Researcher: A tyrosine on a helix, flanked by hydrophobic side chains and an acidic loop, marks this site on the target, ribonuclease VapC from Bacteroidota.

The target sequence is: MNEPLLFDTSVWIDFLNKKSTPGADLLERYILSDDQIYLTPTILQEILQGIRDDAKYEQTKDTLAYFNVLDLPPVQAAIGAADLYRTLRKKGTTIRKSNDCLIAYYALEFSITLVHNDSDFDQIEQYTDLKVWSF

The starting nanobody is: QVQLAETGGGLVQPGGARTLSCAASESISNFFRLGWYRQAPGKPRELVAEIFVFDVLKYGDSLKGRFTISRDNAANTVNLQMNNLAPEDTALYYCNARLRRGGISEDYWGQGTQVTVSS

Modelled complex:
Amino acid sequence: MNEPLLFDTSVWIDFLNKKSTPGADLLERYILSDDQIYLTPTILQEILQGIRDDAKYEQTKDTLAYFNVLDLPPVQAAIGAADLYRTLRKKGTTIRKSNDCLIAYYALEFSITLVHNDSDFDQIEQYTDLKVWSF
Amino acid sequence: QVQLAETGGGLVQPGGARTLSCAASESISNFFRLGWYRQAPGKPRELVAEIFVFDVLKYGDSLKGRFTISRDNAANTVNLQMNNLAPEDTALYYCNARLRRGGISEDYWGQGTQVTVSS
């Protein structure tokens, strides 16, 4: 059994759009092996809000319910993400997408490796204990 | 508890075609994986085809692209189209479904349907 992984929104979008990228290919392999795939509430929201077709939206929503969603008290998560953002800014790194700090905070709190296609997470890893998947 | 019922088996001439159908007692739209497997006398059970969430497909190597798995959500079935059948395809064909709820995987098997290819 392979380690549990948290797949970021961009990886999910590539996979759902049938784009062959290292992250999307890893996600497919995790599905084929029935290994543990995790989401956050933010990742779930980002995937679903991008779907314009109502039938595809309902099907994707129902299918994503198969996977586990990491759960934290929402006020704790908001404060932790804000603190992370402020810490990185003081170190000279501005994370443009505030959701990336929230996703990173979930990954840090659960000590789960993040699979991503966004250099923001490599920057967060540089200054934190965030684990990111190396291709 | 999910119940699976296979239909479509029977005697078929070499070179013929046959569609197997597996009806589920629950909606299949949320099943993680649905699959067809077969076992011939004196041989181990082998993978025929699997369909996963988001229509990710996997086929057994021995089938040389002659078999196609598909799902029909309206009919609540998973189907196996078999083309150009040969005596080597004679086997008991099983349907399997895997559901995962809250991190717990559950597998359900059908009773199987016999396909016999006469020579």

How do they meet?

Modeller: Every structure here is a model, and every verdict on binding is computed from it rather than measured. Numbering runs sequentially along each chain, with no antibody scheme. The nanobody's CDR2 lays Phe52, Val53, Phe54 and Val56 against the target's helices. Its Phe32 in CDR1 and Arg100 in CDR3 touch that target tyrosine, Tyr66. Each trial edits the best design so far, the template.

Researcher: What does F32N do in CDR1?

Modeller: Predicted binding is weaker. The phenylalanine rests against target Ile31, Asp34 and Tyr66, whereas asparagine reaches only Tyr66. Binder Arg98 also loses its salt bridge to target Asp34. A small polar amide probably cannot cover the surface that the ring does, and the starting design remains the template.

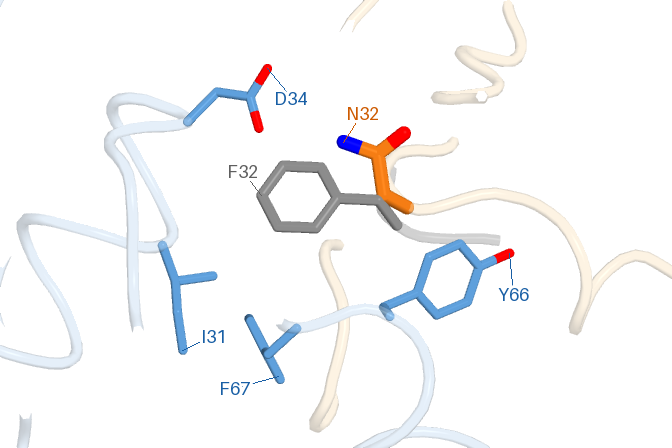
F32N near target Ile31, Asp34 and Tyr66, with the old side chain gray, the new one orange and target residues blue. These views use one predicted model apiece and draw its polar contacts as dashes; the description keeps to bonds found in a majority of the models.

Researcher: And R33A/V56L/G102N, spread across the CDRs?

Modeller: Together they give stronger predicted binding and become the template. Leu56 keeps valine's contacts with target Phe15, Glu28 and Leu32 and extends to Ile31. Binder position 33 has no stable contact before or after, while Asn102 just grazes target Asn68. Binder Asn30 gains a backbone hydrogen bond to target Tyr66, though binder Phe32 slips off target Ile31 and Asp34. The longer leucine may fill the hydrophobic surface better, but no edit can be credited alone.

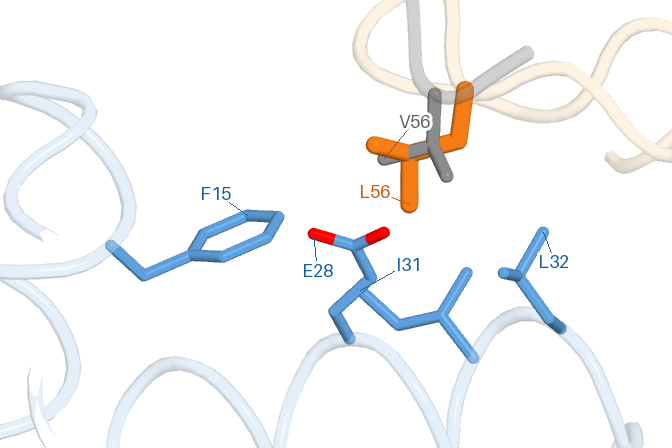
V56L with target Phe15, Glu28, Ile31 and Leu32.

Researcher: What about F54R in CDR2?

Modeller: That weakens predicted binding. Phe54 nestles among target Trp12, Phe15, Leu16, Ile31, Thr63 and Phe67. Of these, arginine keeps only Phe15 and Leu16, and the pose shifts. It does reach target Lys18, form a salt bridge with Glu28 and hydrogen-bond to the Phe15 backbone, but these gains apparently do not repay taking a ring out of a hydrophobic pocket.

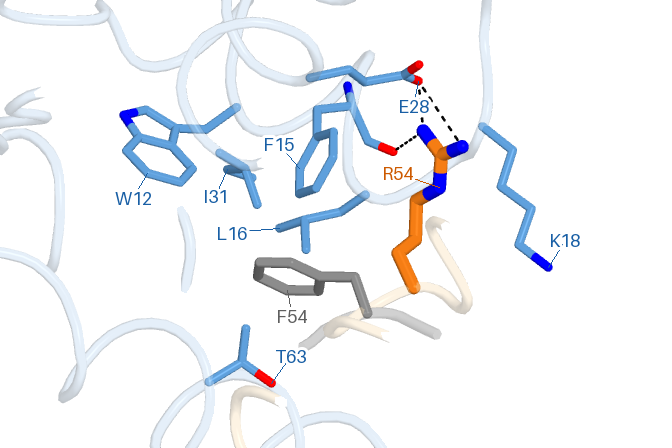
F54R with target Trp12, Phe15, Leu16, Lys18 and Glu28.

Researcher: How does R101Y in CDR3 fare?

Modeller: Predicted binding is about the same, so the template stays. The arginine has no lasting contact, and tyrosine only brushes target Tyr66, which suggests a position at the rim of the interface.

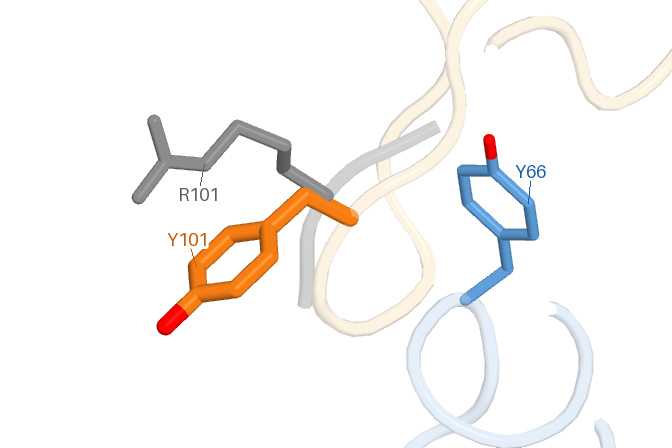
R101Y beside target Tyr66.

Researcher: What happens with F54Y?

Modeller: There is little change in predicted binding, and the template keeps Phe54. The added hydroxyl hydrogen-bonds to target Thr63, and the ring holds its neighbours except Trp12. In CDR3, binder Arg98 gains a salt bridge to target Asp34 and binder Asn102 a backbone bond to target Ala65, but binder Gly103 loses its bond to target Asn68. Gains and losses may cancel.

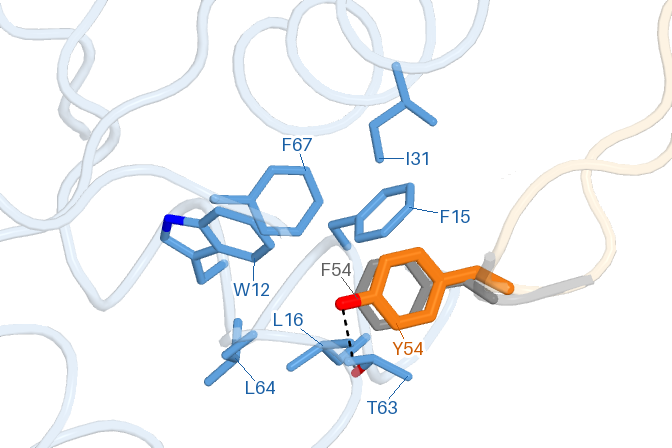
F54Y with target Trp12, Phe15, Thr63 and Phe67.

Researcher: And F52I/V53M/K58L, all in CDR2?

Modeller: Predicted binding is far weaker. Ile52 holds target Leu32 but gives up Ile31, and Leu58 cannot make lysine's hydrogen bond to the target's Leu32 backbone. Met53 spreads onto target Ile31 and Phe67, while the binder's backbone bonds to target Tyr66 and Asn68 disappear. Methionine may crowd neighbouring loops, though the effects of these edits cannot be separated.

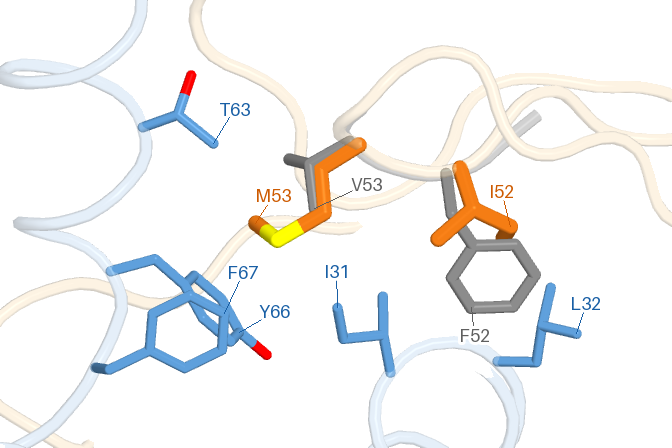
V53M and F52I with target Ile31, Leu32, Thr63, Tyr66 and Phe67.

Researcher: What comes of N102I in CDR3?

Modeller: It leaves predicted binding weaker. Either side chain only skims target Asn68, so direct contacts explain little. The adjacent binder Gly103 loses its backbone hydrogen bond to Asn68, perhaps because branched isoleucine favors a different loop shape.

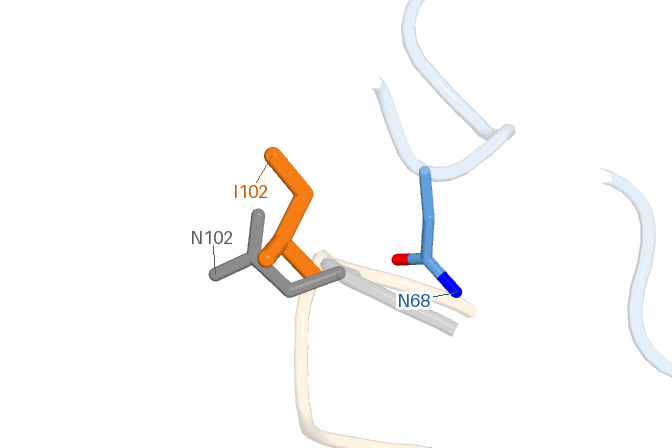
N102I beside target Asn68.

Researcher: Back in CDR1, what does F32S give?

Modeller: Weaker predicted binding. In this template Phe32 lies against target Tyr66 and Phe67, and serine retains only Tyr66. Binder Arg98 and Arg100 pick up polar contacts with target Asp34, which seem insufficient to replace the aromatic packing.

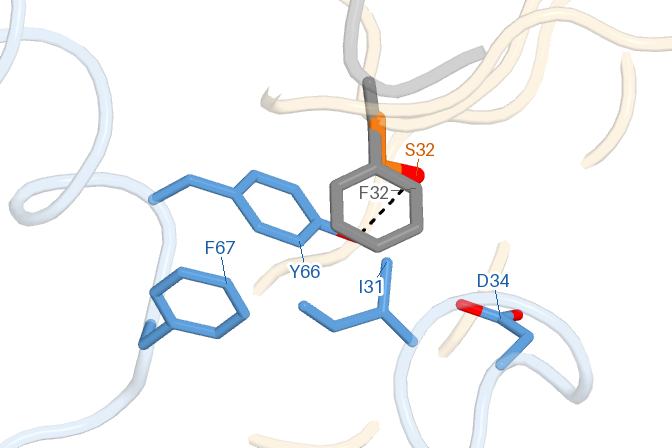
F32S with target Ile31, Asp34, Tyr66 and Phe67.

Researcher: And F32L at the same position?

Modeller: Predicted binding is weaker here too. Leucine also touches target Tyr66 but misses Phe67, and binder Val53 comes away from Tyr66. Hydrophobicity alone thus appears inadequate, and the reach and flat face of the ring probably matter.

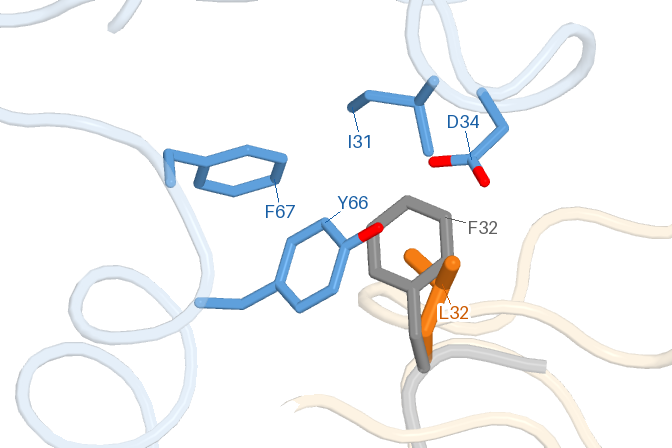
F32L with target Ile31, Asp34, Tyr66 and Phe67.

Researcher: How does L56D in CDR2 turn out?

Modeller: Binding is predicted to be far weaker. Leu56 sits against target Phe15, Glu28, Ile31 and Leu32. With aspartate the nanobody cannot be placed reliably, so there are no new contacts to describe. Burying a negative charge among hydrophobic residues, next to a glutamate, is a plausible cause.

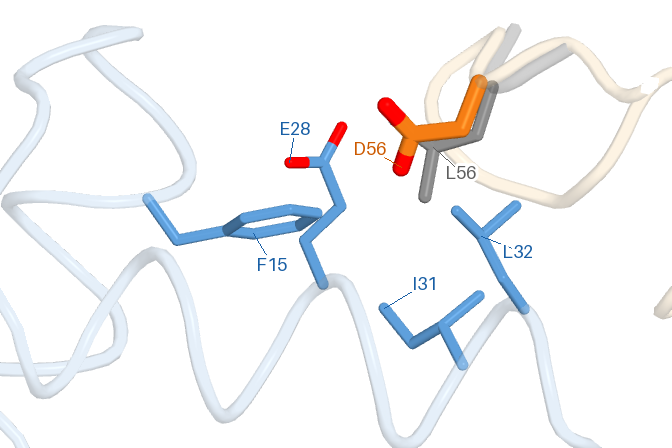
L56D with target Phe15, Glu28, Ile31 and Leu32.

Researcher: What about V53Y/F54M/N102Y?

Modeller: This combination makes predicted binding much weaker. Tyr53 leaves target Tyr66 for Phe15 and Leu16. Met54 also touches those, along with target Lys18, but lacks the old ring's contacts with Trp12, Ile31, Thr63 and Phe67. Binder Tyr102 finds no stable partner. The pocket seems less well filled, although no single edit can take the blame.

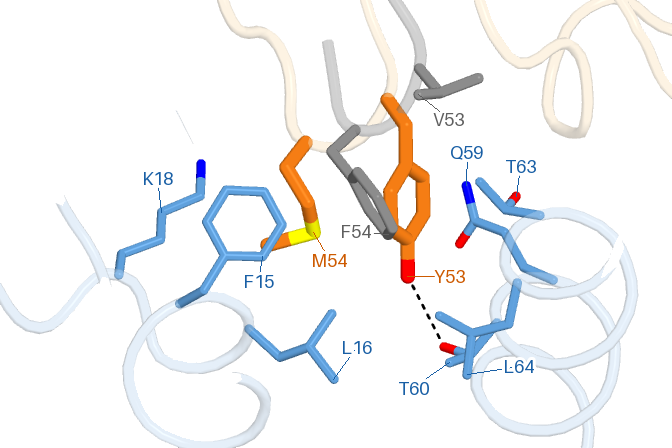
F54M and V53Y with target Phe15, Leu16, Lys18 and Thr63.

Researcher: And R98Q/G103P/S105T in CDR3?

Modeller: Predicted binding comes out weaker. Binder Arg98 lightly touches target Asp34, Ser105 hydrogen-bonds to it, and the Gly103 backbone bonds to target Asn68. None of the replacements keeps a steady contact, though binder Asn102 now bonds to Asn68. Proline restricts the backbone and lacks an amide hydrogen, and glutamine removes a charge near the acidic loop, but each edit's share is unknown.

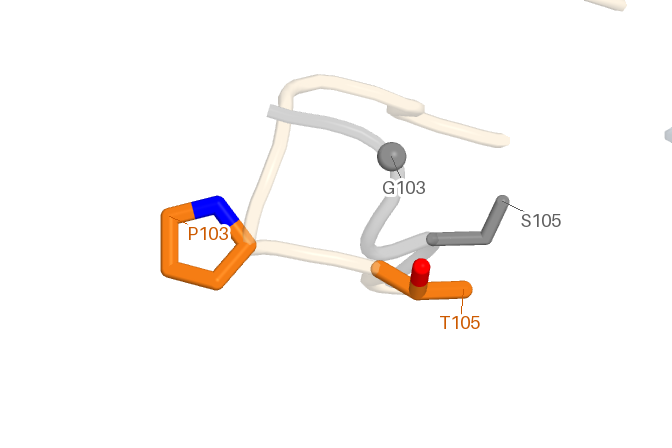
G103P and S105T, with the old binder laid onto the new pose and no target residue near enough to draw.

Researcher: What does V53S do in CDR2?

Modeller: The prediction is weaker binding. Valine leans on target Thr63 and Tyr66, while serine keeps only Tyr66, and binder Phe54 next door loses target Trp12. CDR3 gains some polar contacts, but valine's compact nonpolar bulk seems to count for more, possibly by helping to seat the adjacent ring.

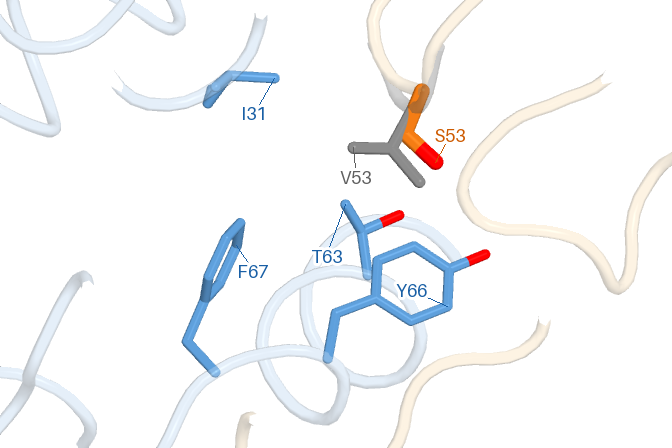
V53S with target Ile31, Thr63, Tyr66 and Phe67.

Researcher: How about R100K in CDR3?

Modeller: Predicted binding is stronger, and the edit joins the template. Lysine preserves arginine's salt bridge to target Asp34 and its packing against Tyr66, while dropping a hydrogen bond to the Asp35 backbone. Binder Phe32 regains target Ile31 and Asp34, although binder Phe54 loses target Phe67 and binder Gly103 its bond to target Asn68. The slimmer cation may leave Phe32 more room to settle.

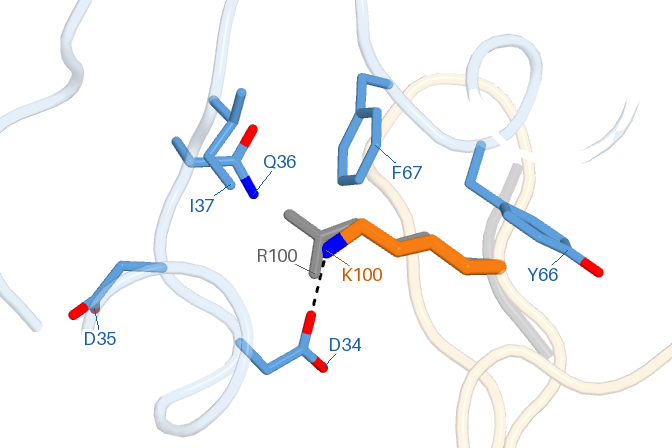
R100K with target Asp34, Asp35 and Tyr66.

Researcher: What follows from N30Y in CDR1?

Modeller: Predicted binding holds about level, so Asn30 stays. Both residues hydrogen-bond to target Tyr66 through the backbone, which probably explains why this side-chain swap matters little.

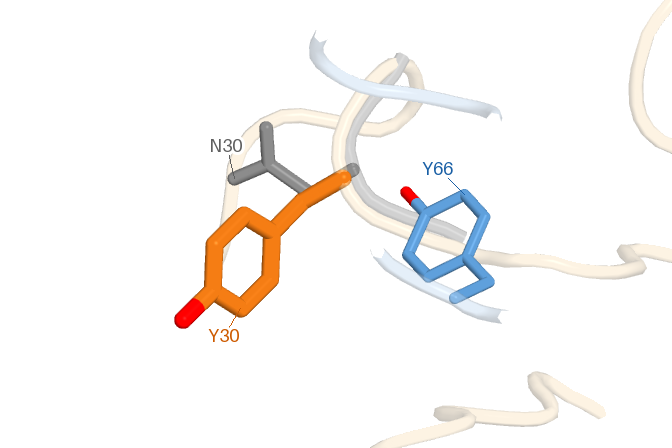
N30Y beside target Tyr66.

Researcher: What does F54Y do on the present template?

Modeller: Here it strengthens predicted binding and is carried forward. Tyrosine again gives up target Trp12 and hydrogen-bonds to Thr63, and binder Asn102 again gains a backbone bond to target Ala65. This time the ring also recovers target Phe67, and binder Gly103 has no bond to target Asn68 left to lose. That may be why an edit that is neutral alongside Arg100 helps alongside Lys100.

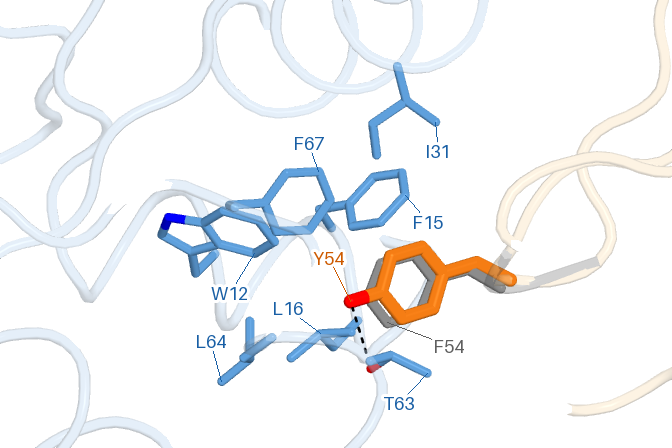
F54Y with target Trp12, Phe15, Leu16, Thr63 and Phe67.

Researcher: And R101N in CDR3?

Modeller: Predicted binding is essentially unchanged, and Arg101 remains. Arginine and asparagine alike make only glancing contact with target Ala65 and Tyr66. As with tyrosine here, the side chain seems to contribute little.

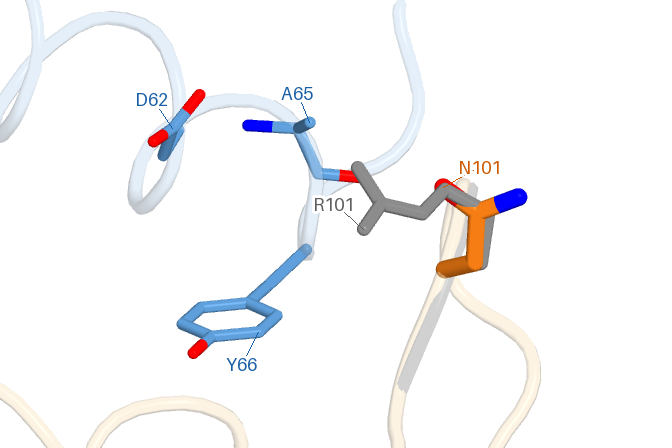
R101N with target Asp62, Ala65 and Tyr66.

Researcher: What is the effect of F32G in CDR1?

Modeller: Far weaker binding is predicted. Phe32 now spans target Ile31, Asp34, Tyr66 and Phe67, while glycine hardly reaches Tyr66. The backbone bonds from binder Asn30 to target Tyr66 and from binder Asn102 to target Ala65 go too. Removing the ring probably leaves a gap and loosens the loops around it.

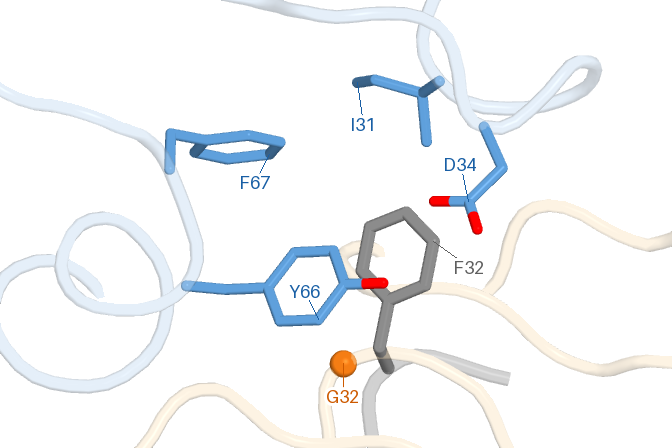
F32G with target Ile31, Asp34, Tyr66 and Phe67.

Researcher: Which design is best overall?

Modeller: The one carrying R33A/F54Y/V56L/R100K/G102N. Its predicted binding is far stronger than the starting design's, and its interface is modelled with confidence.

Its sequence is: QVQLAETGGGLVQPGGARTLSCAASESISNFFALGWYRQAPGKPRELVAEIFVYDLLKYGDSLKGRFTISRDNAANTVNLQMNNLAPEDTALYYCNARLKRNGISEDYWGQGTQVTVSS

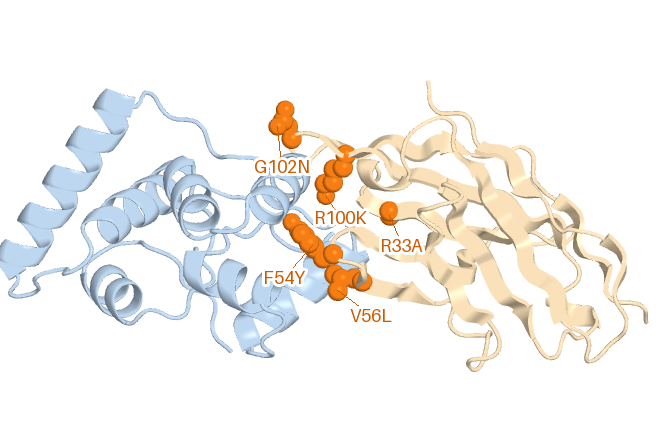
The whole final complex, with the target pale blue, the binder pale orange and side chains that differ from the start as orange spheres.

Researcher: What does this target want from a binder?

Modeller: The predictions favor a hydrophobic core with polar edges. Binder position 54 wants an aromatic ring among target Phe15, Leu16, Ile31 and Phe67, preferably tyrosine bonding to Thr63 when the binder also has Lys100. Position 32 wants phenylalanine against target Tyr66 and Phe67. The binder's Phe52, compact Val53 and Leu56 complete the nonpolar face.

At the edges, the favored design meets target Asp34 with positive Arg98 and Lys100 and a hydrogen bond from Ser105. Its Lys58 bonds to the target's Leu32 backbone, and its Asn30, Asn102 and Gly103 make backbone bonds around target Ala65 and Tyr66. Binder positions 30 and 101 tolerate the swaps tried.

The predictions argue against smaller, nonaromatic residues at 32, serine at 53, arginine at 54, aspartate at 56 and isoleucine at 102, and more broadly against trading core packing for extra polar contacts.